Engineer: The target is a nucleotidyltransferase from Bacteroidota: MVVERQKIRARLAAIKPILAQRYPIDSLAFFGSVARNEATNTSDIDILVEFNKPIGFQFFSLAKDLEDYLQMPVDLVSRNGIKPAYFVAIEPDLIYV

The starting antibody Fv is: VH: QVQLQESGPGLVKPSETLSLTCTVSGFSLRNHFWHWVRQAPGKGLEWLGVIDGYTNTLYNTPFTSRLTISVDTSKNQFSLKLSSVTAADTAVYYCARTYKSAILHWGQGTLVTVSS VL: EIVLTQSPDFQSVTPKEKVTITCRASQSVGTFLHWYQQKPDQSPKLLIKHASTLQSGIPSRFSGSGSGTDFTLTINSLEAEDAATYYCQQVTGDTLTFGQGTKLEIK

Analyst: All structures and outcomes here are model predictions, not experimental findings.

Engineer: Numbering sequentially along each chain, VH G53 has no steady contact, while VL V91 rests against target F57 and F60. Does VH G53V/VL V91L reduce binding?

Analyst: Yes, it reduces predicted binding, so the start remains the parent sequence. No reliable pose emerges. Leucine may crowd the two rings, but either replacement could be responsible.

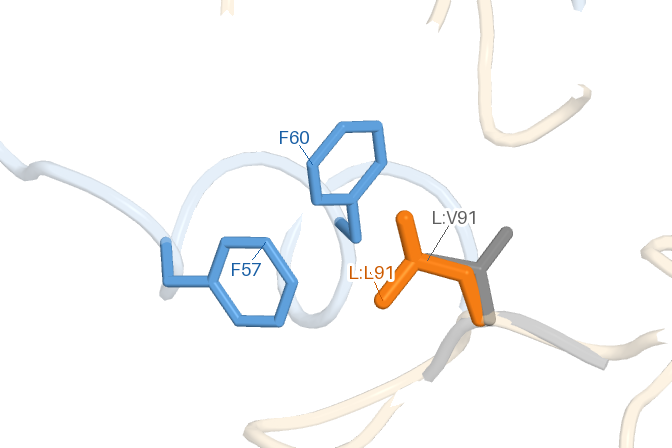
VL V91L by target F57 and F60, with the old binder overlaid on the new pose (old side chain gray, new orange, target blue). Only one of the repeated predictions is pictured each time, with dashes for its possible hydrogen bonds; some don't hold up in repeat predictions, and the text doesn't count them.

Engineer: VL T31 grazes target K64. Summarise the binding consequence of VL T31V.

Analyst: Reduced predicted binding, with an uncertain pose. Valine removes a hydroxyl, but so faint a contact hardly explains the loss.

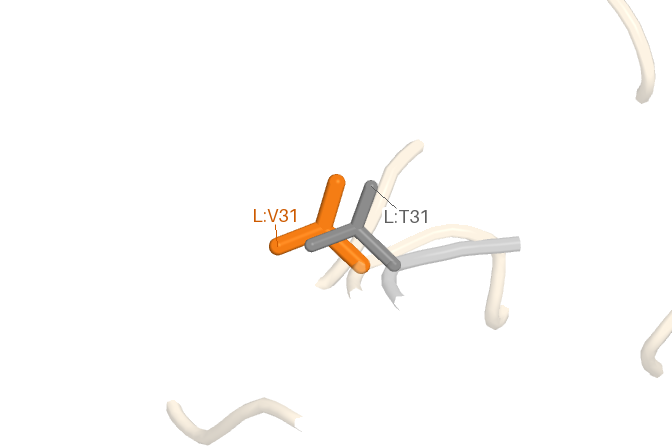
VL T31V, with the old binder overlaid on the new pose and no target residue near enough to draw.

Engineer: VH F33 lies against target F57, F59 and F60. Would VH F33H bind less well than the parent sequence?

Analyst: Yes, less well, as modelled, and its placement is unclear. Histidine is probably too polar for this cluster of phenylalanines.

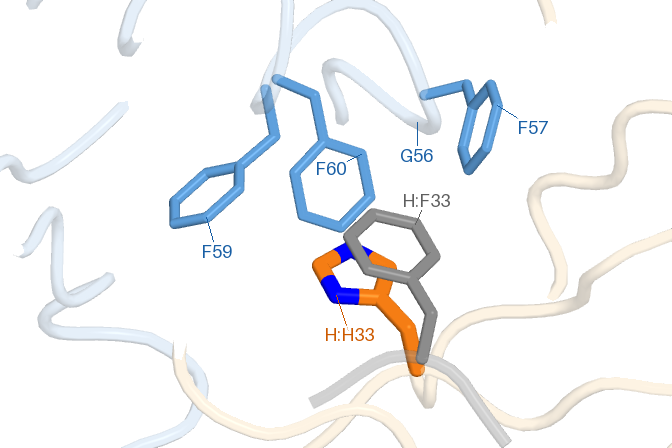
VH F33H with target G56, F57, F59 and F60.

Engineer: VH G53 has no lasting contact. Categorise VH G53F: affinity-enhancing, affinity-reducing, or affinity-neutral.

Analyst: Strongly affinity-enhancing in the prediction, and it becomes the parent sequence. The ring meets target F59, S78 and G81, though VH N31 leaves target V77. It likely buries surface that glycine leaves open.

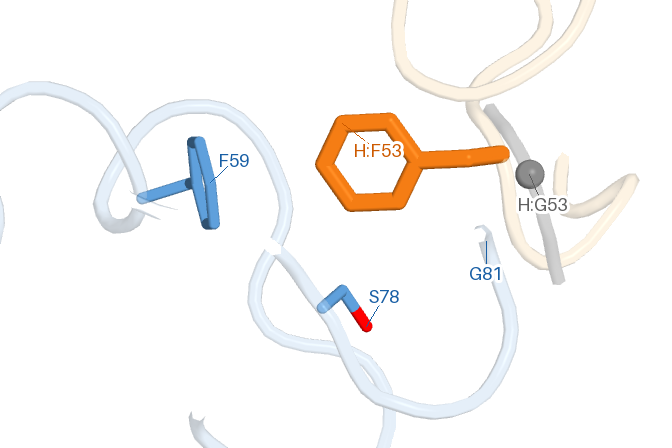
VH G53F with target F59, S78 and G81.

Engineer: VH R30 has no steady partner, and VL G93 shares a backbone hydrogen bond with target F57. Does VH R30I/VL G93V reduce binding?

Analyst: Yes, predicted binding falls. VH I30 stays unengaged, VL V93 touches target Q58 without that bond, and VL F32 loses target S61. The missing bond may matter, but the replacements are not separated.

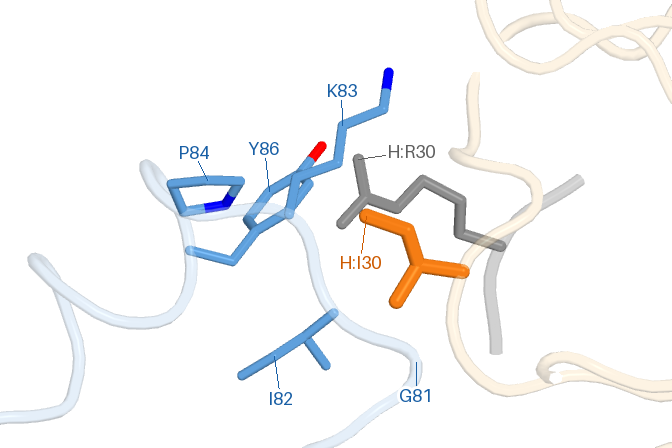
VH R30I with target G81, I82, K83, P84 and Y86.

Engineer: VL V91 contacts target F57 and F60. Summarise the consequence of VL V91N.

Analyst: Greatly reduced predicted binding, with no dependable pose. Burying an amide against these rings probably strips it of water without supplying hydrogen-bond partners.

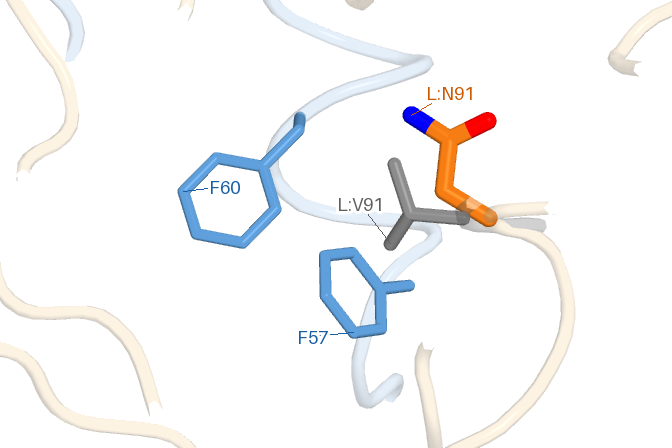
VL V91N with target F57 and F60.

Engineer: VH K100 now only brushes target D44, E67 and V74. Would VH K100R bind less well than the parent sequence?

Analyst: Yes, far less well, the prediction says, and the pose is unresolved. The charge is retained, so arginine's bulkier tip may be responsible, though the contacts cannot establish that.

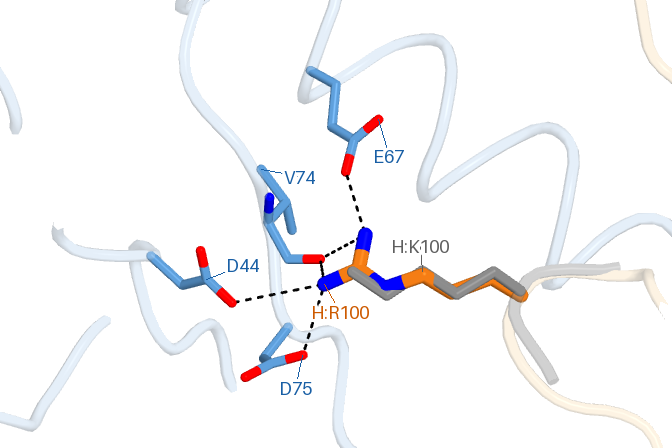
VH K100R with target D44, E67, V74 and D75.

Engineer: VH D52 makes no consistent contact. How would you categorise VH D52Y?

Analyst: Affinity-enhancing by a large computed margin, making it the parent sequence. Tyrosine lies against target G56 and hydrogen-bonds to its backbone. VH N31 also regains target V77 and forms a backbone bond with target G81. Glycine's exposed backbone probably lets both ring and hydroxyl come close.

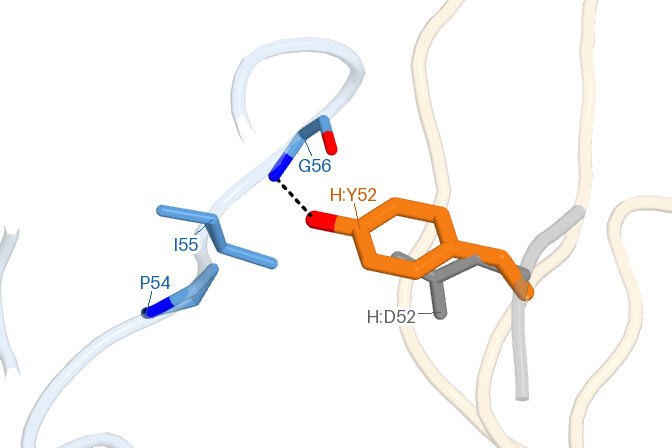
VH D52Y with target P54, I55 and G56.

Engineer: VH R30 now touches target I82 and K83, and VH F53 touches target I55, F59, S78 and G81. Does VH R30Q/F53Y reduce binding?

Analyst: No, predicted binding holds, and the parent sequence stays. Glutamine adds target Y86 and a hydrogen bond to target K83's backbone, while tyrosine trades target F59 for N80. A gain and a loss may cancel.

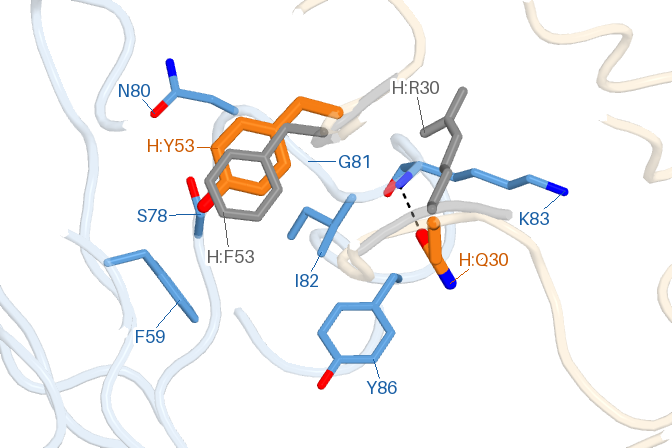
VH R30Q/F53Y with target F59, S78, N80, G81, I82, K83 and Y86.

Engineer: VH N31 contacts target V77 and I82 and hydrogen-bonds to the backbones of target S78 and G81. Summarise the effect of VH N31S.

Analyst: Essentially unaltered predicted binding, and it is not adopted. Serine merely skims target G81, so those contacts apparently contribute less than they suggest.

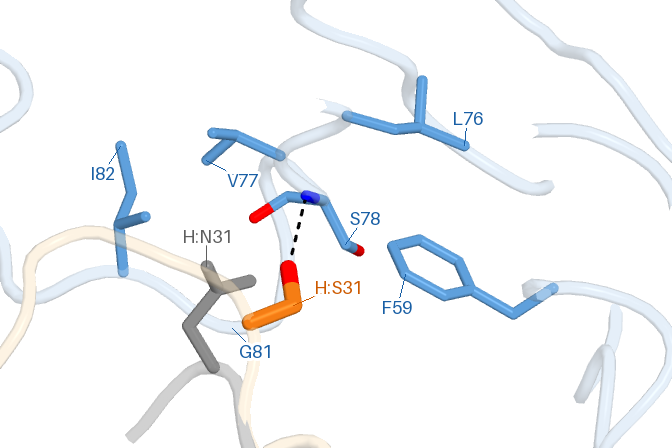
VH N31S with target F59, L76, V77, S78, G81 and I82.

Engineer: VH Y52 covers target G56 and bonds to its backbone. Would VH Y52F bind less well than the parent sequence?

Analyst: Yes, it is expected to. The ring still meets target G56, but the hydrogen bond disappears, suggesting that the hydroxyl matters.

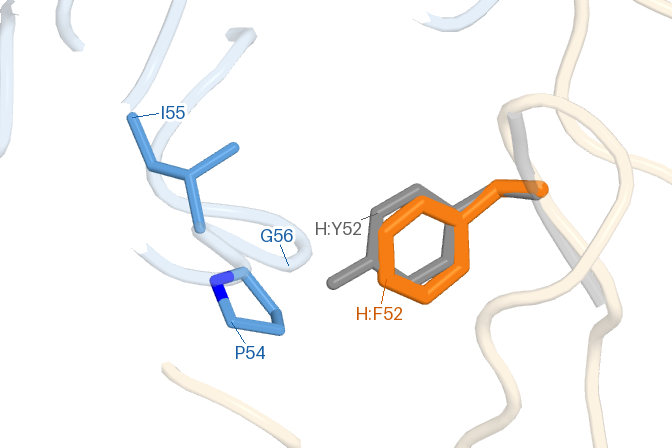
VH Y52F with target P54, I55 and G56.

Engineer: Categorise VH Y52T, which replaces that same tyrosine at target G56.

Analyst: Affinity-reducing, as computed. Threonine finds no steady contact, VH N31 loses its bond to target G81, and VH F33 leaves target G56. A hydroxyl on so short a side chain presumably cannot reach.

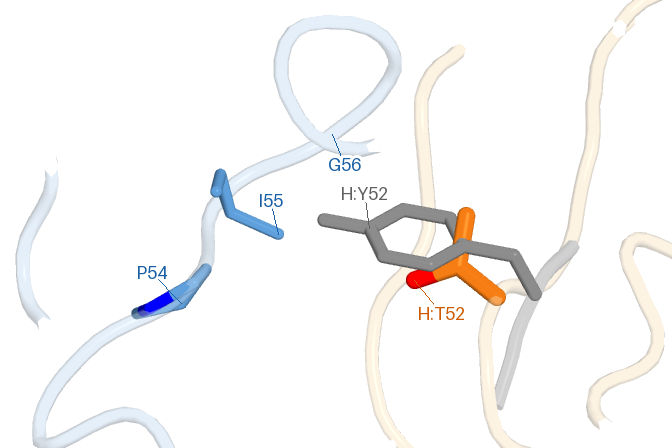
VH Y52T with target P54, I55 and G56.

Engineer: VH L58 touches target F57, and VL F32 sits against target F60, S61 and K64. Does VH L58W/VL F32Y reduce binding?

Analyst: Yes, predicted binding drops sharply, leaving no trustworthy pose. Both side chains grow and may overfill a snug region, but neither can be blamed individually.

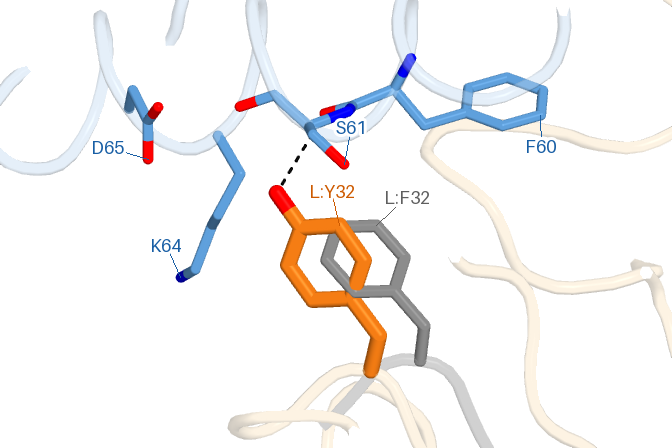
VL F32Y with target F60, S61, K64 and D65.

Engineer: VH K100 lightly touches target E67 and V74. Summarise the consequence of VH K100I.

Analyst: Reduced modelled binding. Isoleucine just reaches target F60, and VL G93 loses its bond to target F57. This acidic neighbourhood may prefer a side chain that is both positive and slender.

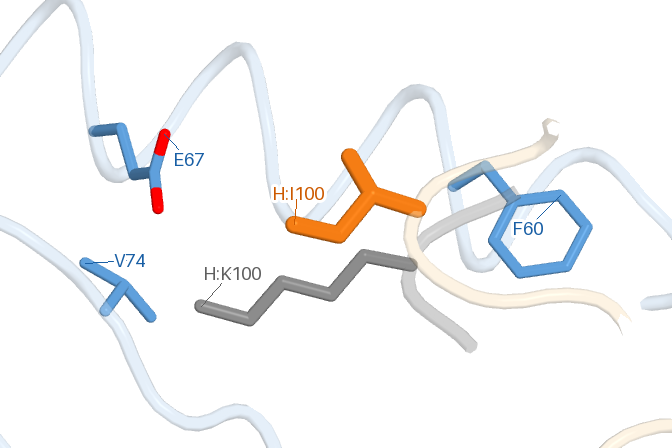
VH K100I with target F60, E67 and V74.

Engineer: VH R30 contacts target I82 and K83, while VH Y54 currently has no stable contact. Would VH R30H/Y54F bind less well than the parent sequence?

Analyst: No, it is predicted to bind better, and both replacements carry forward. Histidine meets target I82 and Y86 and bonds to target K83's backbone, while phenylalanine covers target G81 and I82. Together they probably fit this loop more closely, though their shares are unknown.

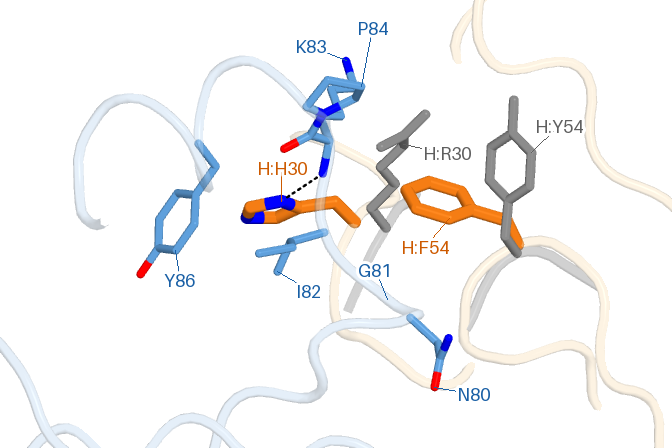
VH R30H/Y54F with target N80, G81, I82, K83, P84 and Y86.

Engineer: VH F53 rests on target F59, S78 and G81. Categorise VH F53Y alone.

Analyst: Affinity-reducing in the prediction. Tyrosine picks up target I55 and N80 but again loses target F59, while VH H30 gains packing against target K83. The hydroxyl may steer the ring away from its hydrophobic partner.

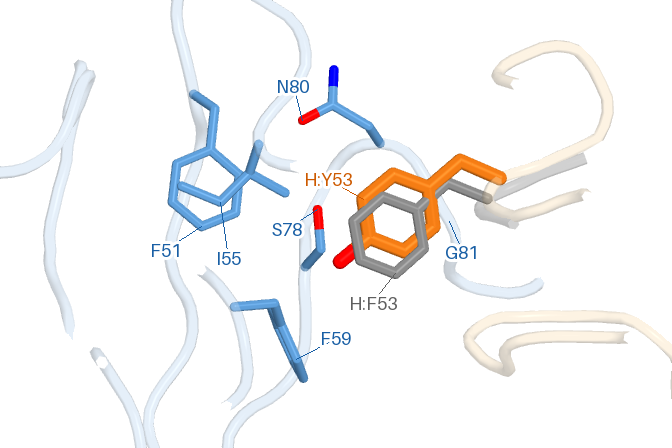
VH F53Y with target F51, I55, F59, S78, N80 and G81.

Engineer: VH H30 touches target I82 and Y86 and bonds to target K83, while VH F53 meets target F59, S78 and G81. Does VH H30D/F53G reduce binding?

Analyst: No, computed binding holds, and the parent sequence is kept. Glycine scarcely reaches target N80 and G81, but aspartate keeps histidine's contacts and adds a salt bridge to target K83. VH F54 and VH T73 also meet that lysine, and VH N56 meets target P54. These gains plausibly offset the lost ring.

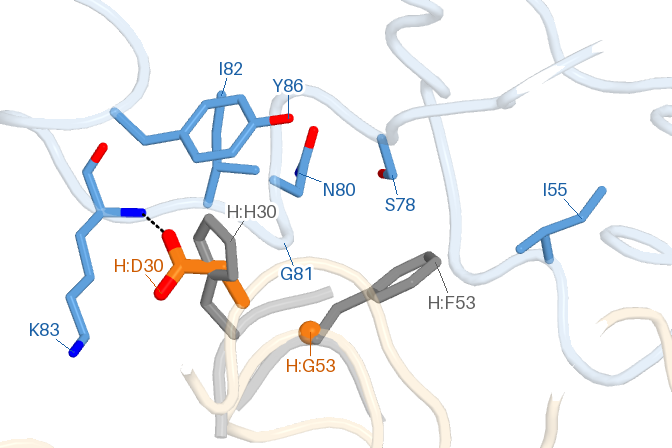
VH H30D/F53G with target I55, S78, N80, G81, I82, K83 and Y86.

Engineer: VH Y52 still lies against target G56, bonded to its backbone. Summarise the effect of VH Y52H.

Analyst: Reduced predicted binding. Histidine touches target G56 without the hydrogen bond, probably being too short. VL G93 also loses its bond to target F57, although VH H30 gains packing with target K83 and VH N56 with target P54.

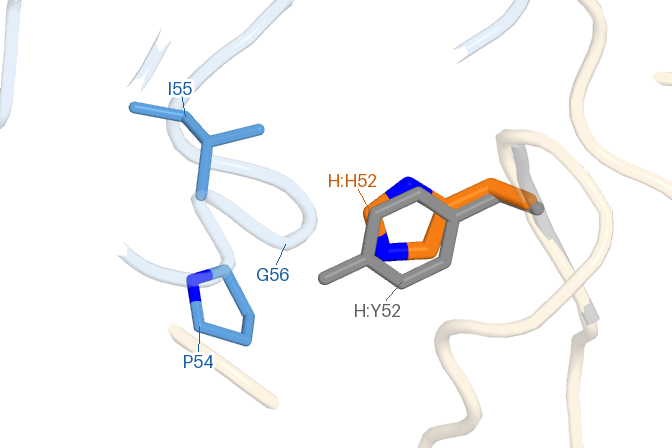
VH Y52H with target P54, I55 and G56.

Engineer: Which variant is best overall?

Analyst: VH R30H/D52Y/G53F/Y54F with VL unchanged, predicted to bind far better than the start: VH: QVQLQESGPGLVKPSETLSLTCTVSGFSLHNHFWHWVRQAPGKGLEWLGVIYFFTNTLYNTPFTSRLTISVDTSKNQFSLKLSSVTAADTAVYYCARTYKSAILHWGQGTLVTVSS VL: EIVLTQSPDFQSVTPKEKVTITCRASQSVGTFLHWYQQKPDQSPKLLIKHASTLQSGIPSRFSGSGSGTDFTLTINSLEAEDAATYYCQQVTGDTLTFGQGTKLEIK

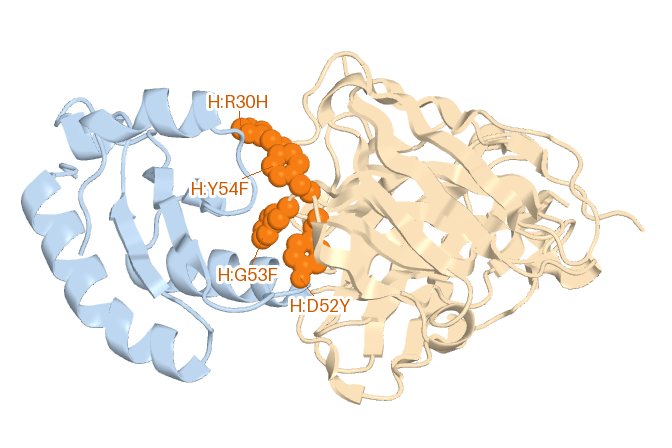
The final complex, with the target pale blue, the binder pale orange and side chains differing from the start as orange spheres.

Engineer: What does this target want from a binder?

Analyst: The predictions favor a close, largely hydrophobic fit around target F57, F59 and F60. VH F33 spans all three. VH H35, W47, V50 and L58 surround target F57 with VL V91 and L96, while VL G93 bonds to its backbone and VL F32 covers target F60.

Beside that core, they favor tyrosine at VH 52, whose length and hydroxyl suit target G56. Toward the loop around target G81, they favor phenylalanine at VH 53, plus histidine at VH 30 paired with phenylalanine at VH 54. Glycine at VH 53 is tolerated alongside aspartate at VH 30, and VH 31 accepts serine.

They disfavor polar replacements at VH 33 and VL 91, enlarging VH 58 and VL 32 together, adding only a hydroxyl at VH 53, valine at VL 31, and exchanging VH K100 for arginine or isoleucine.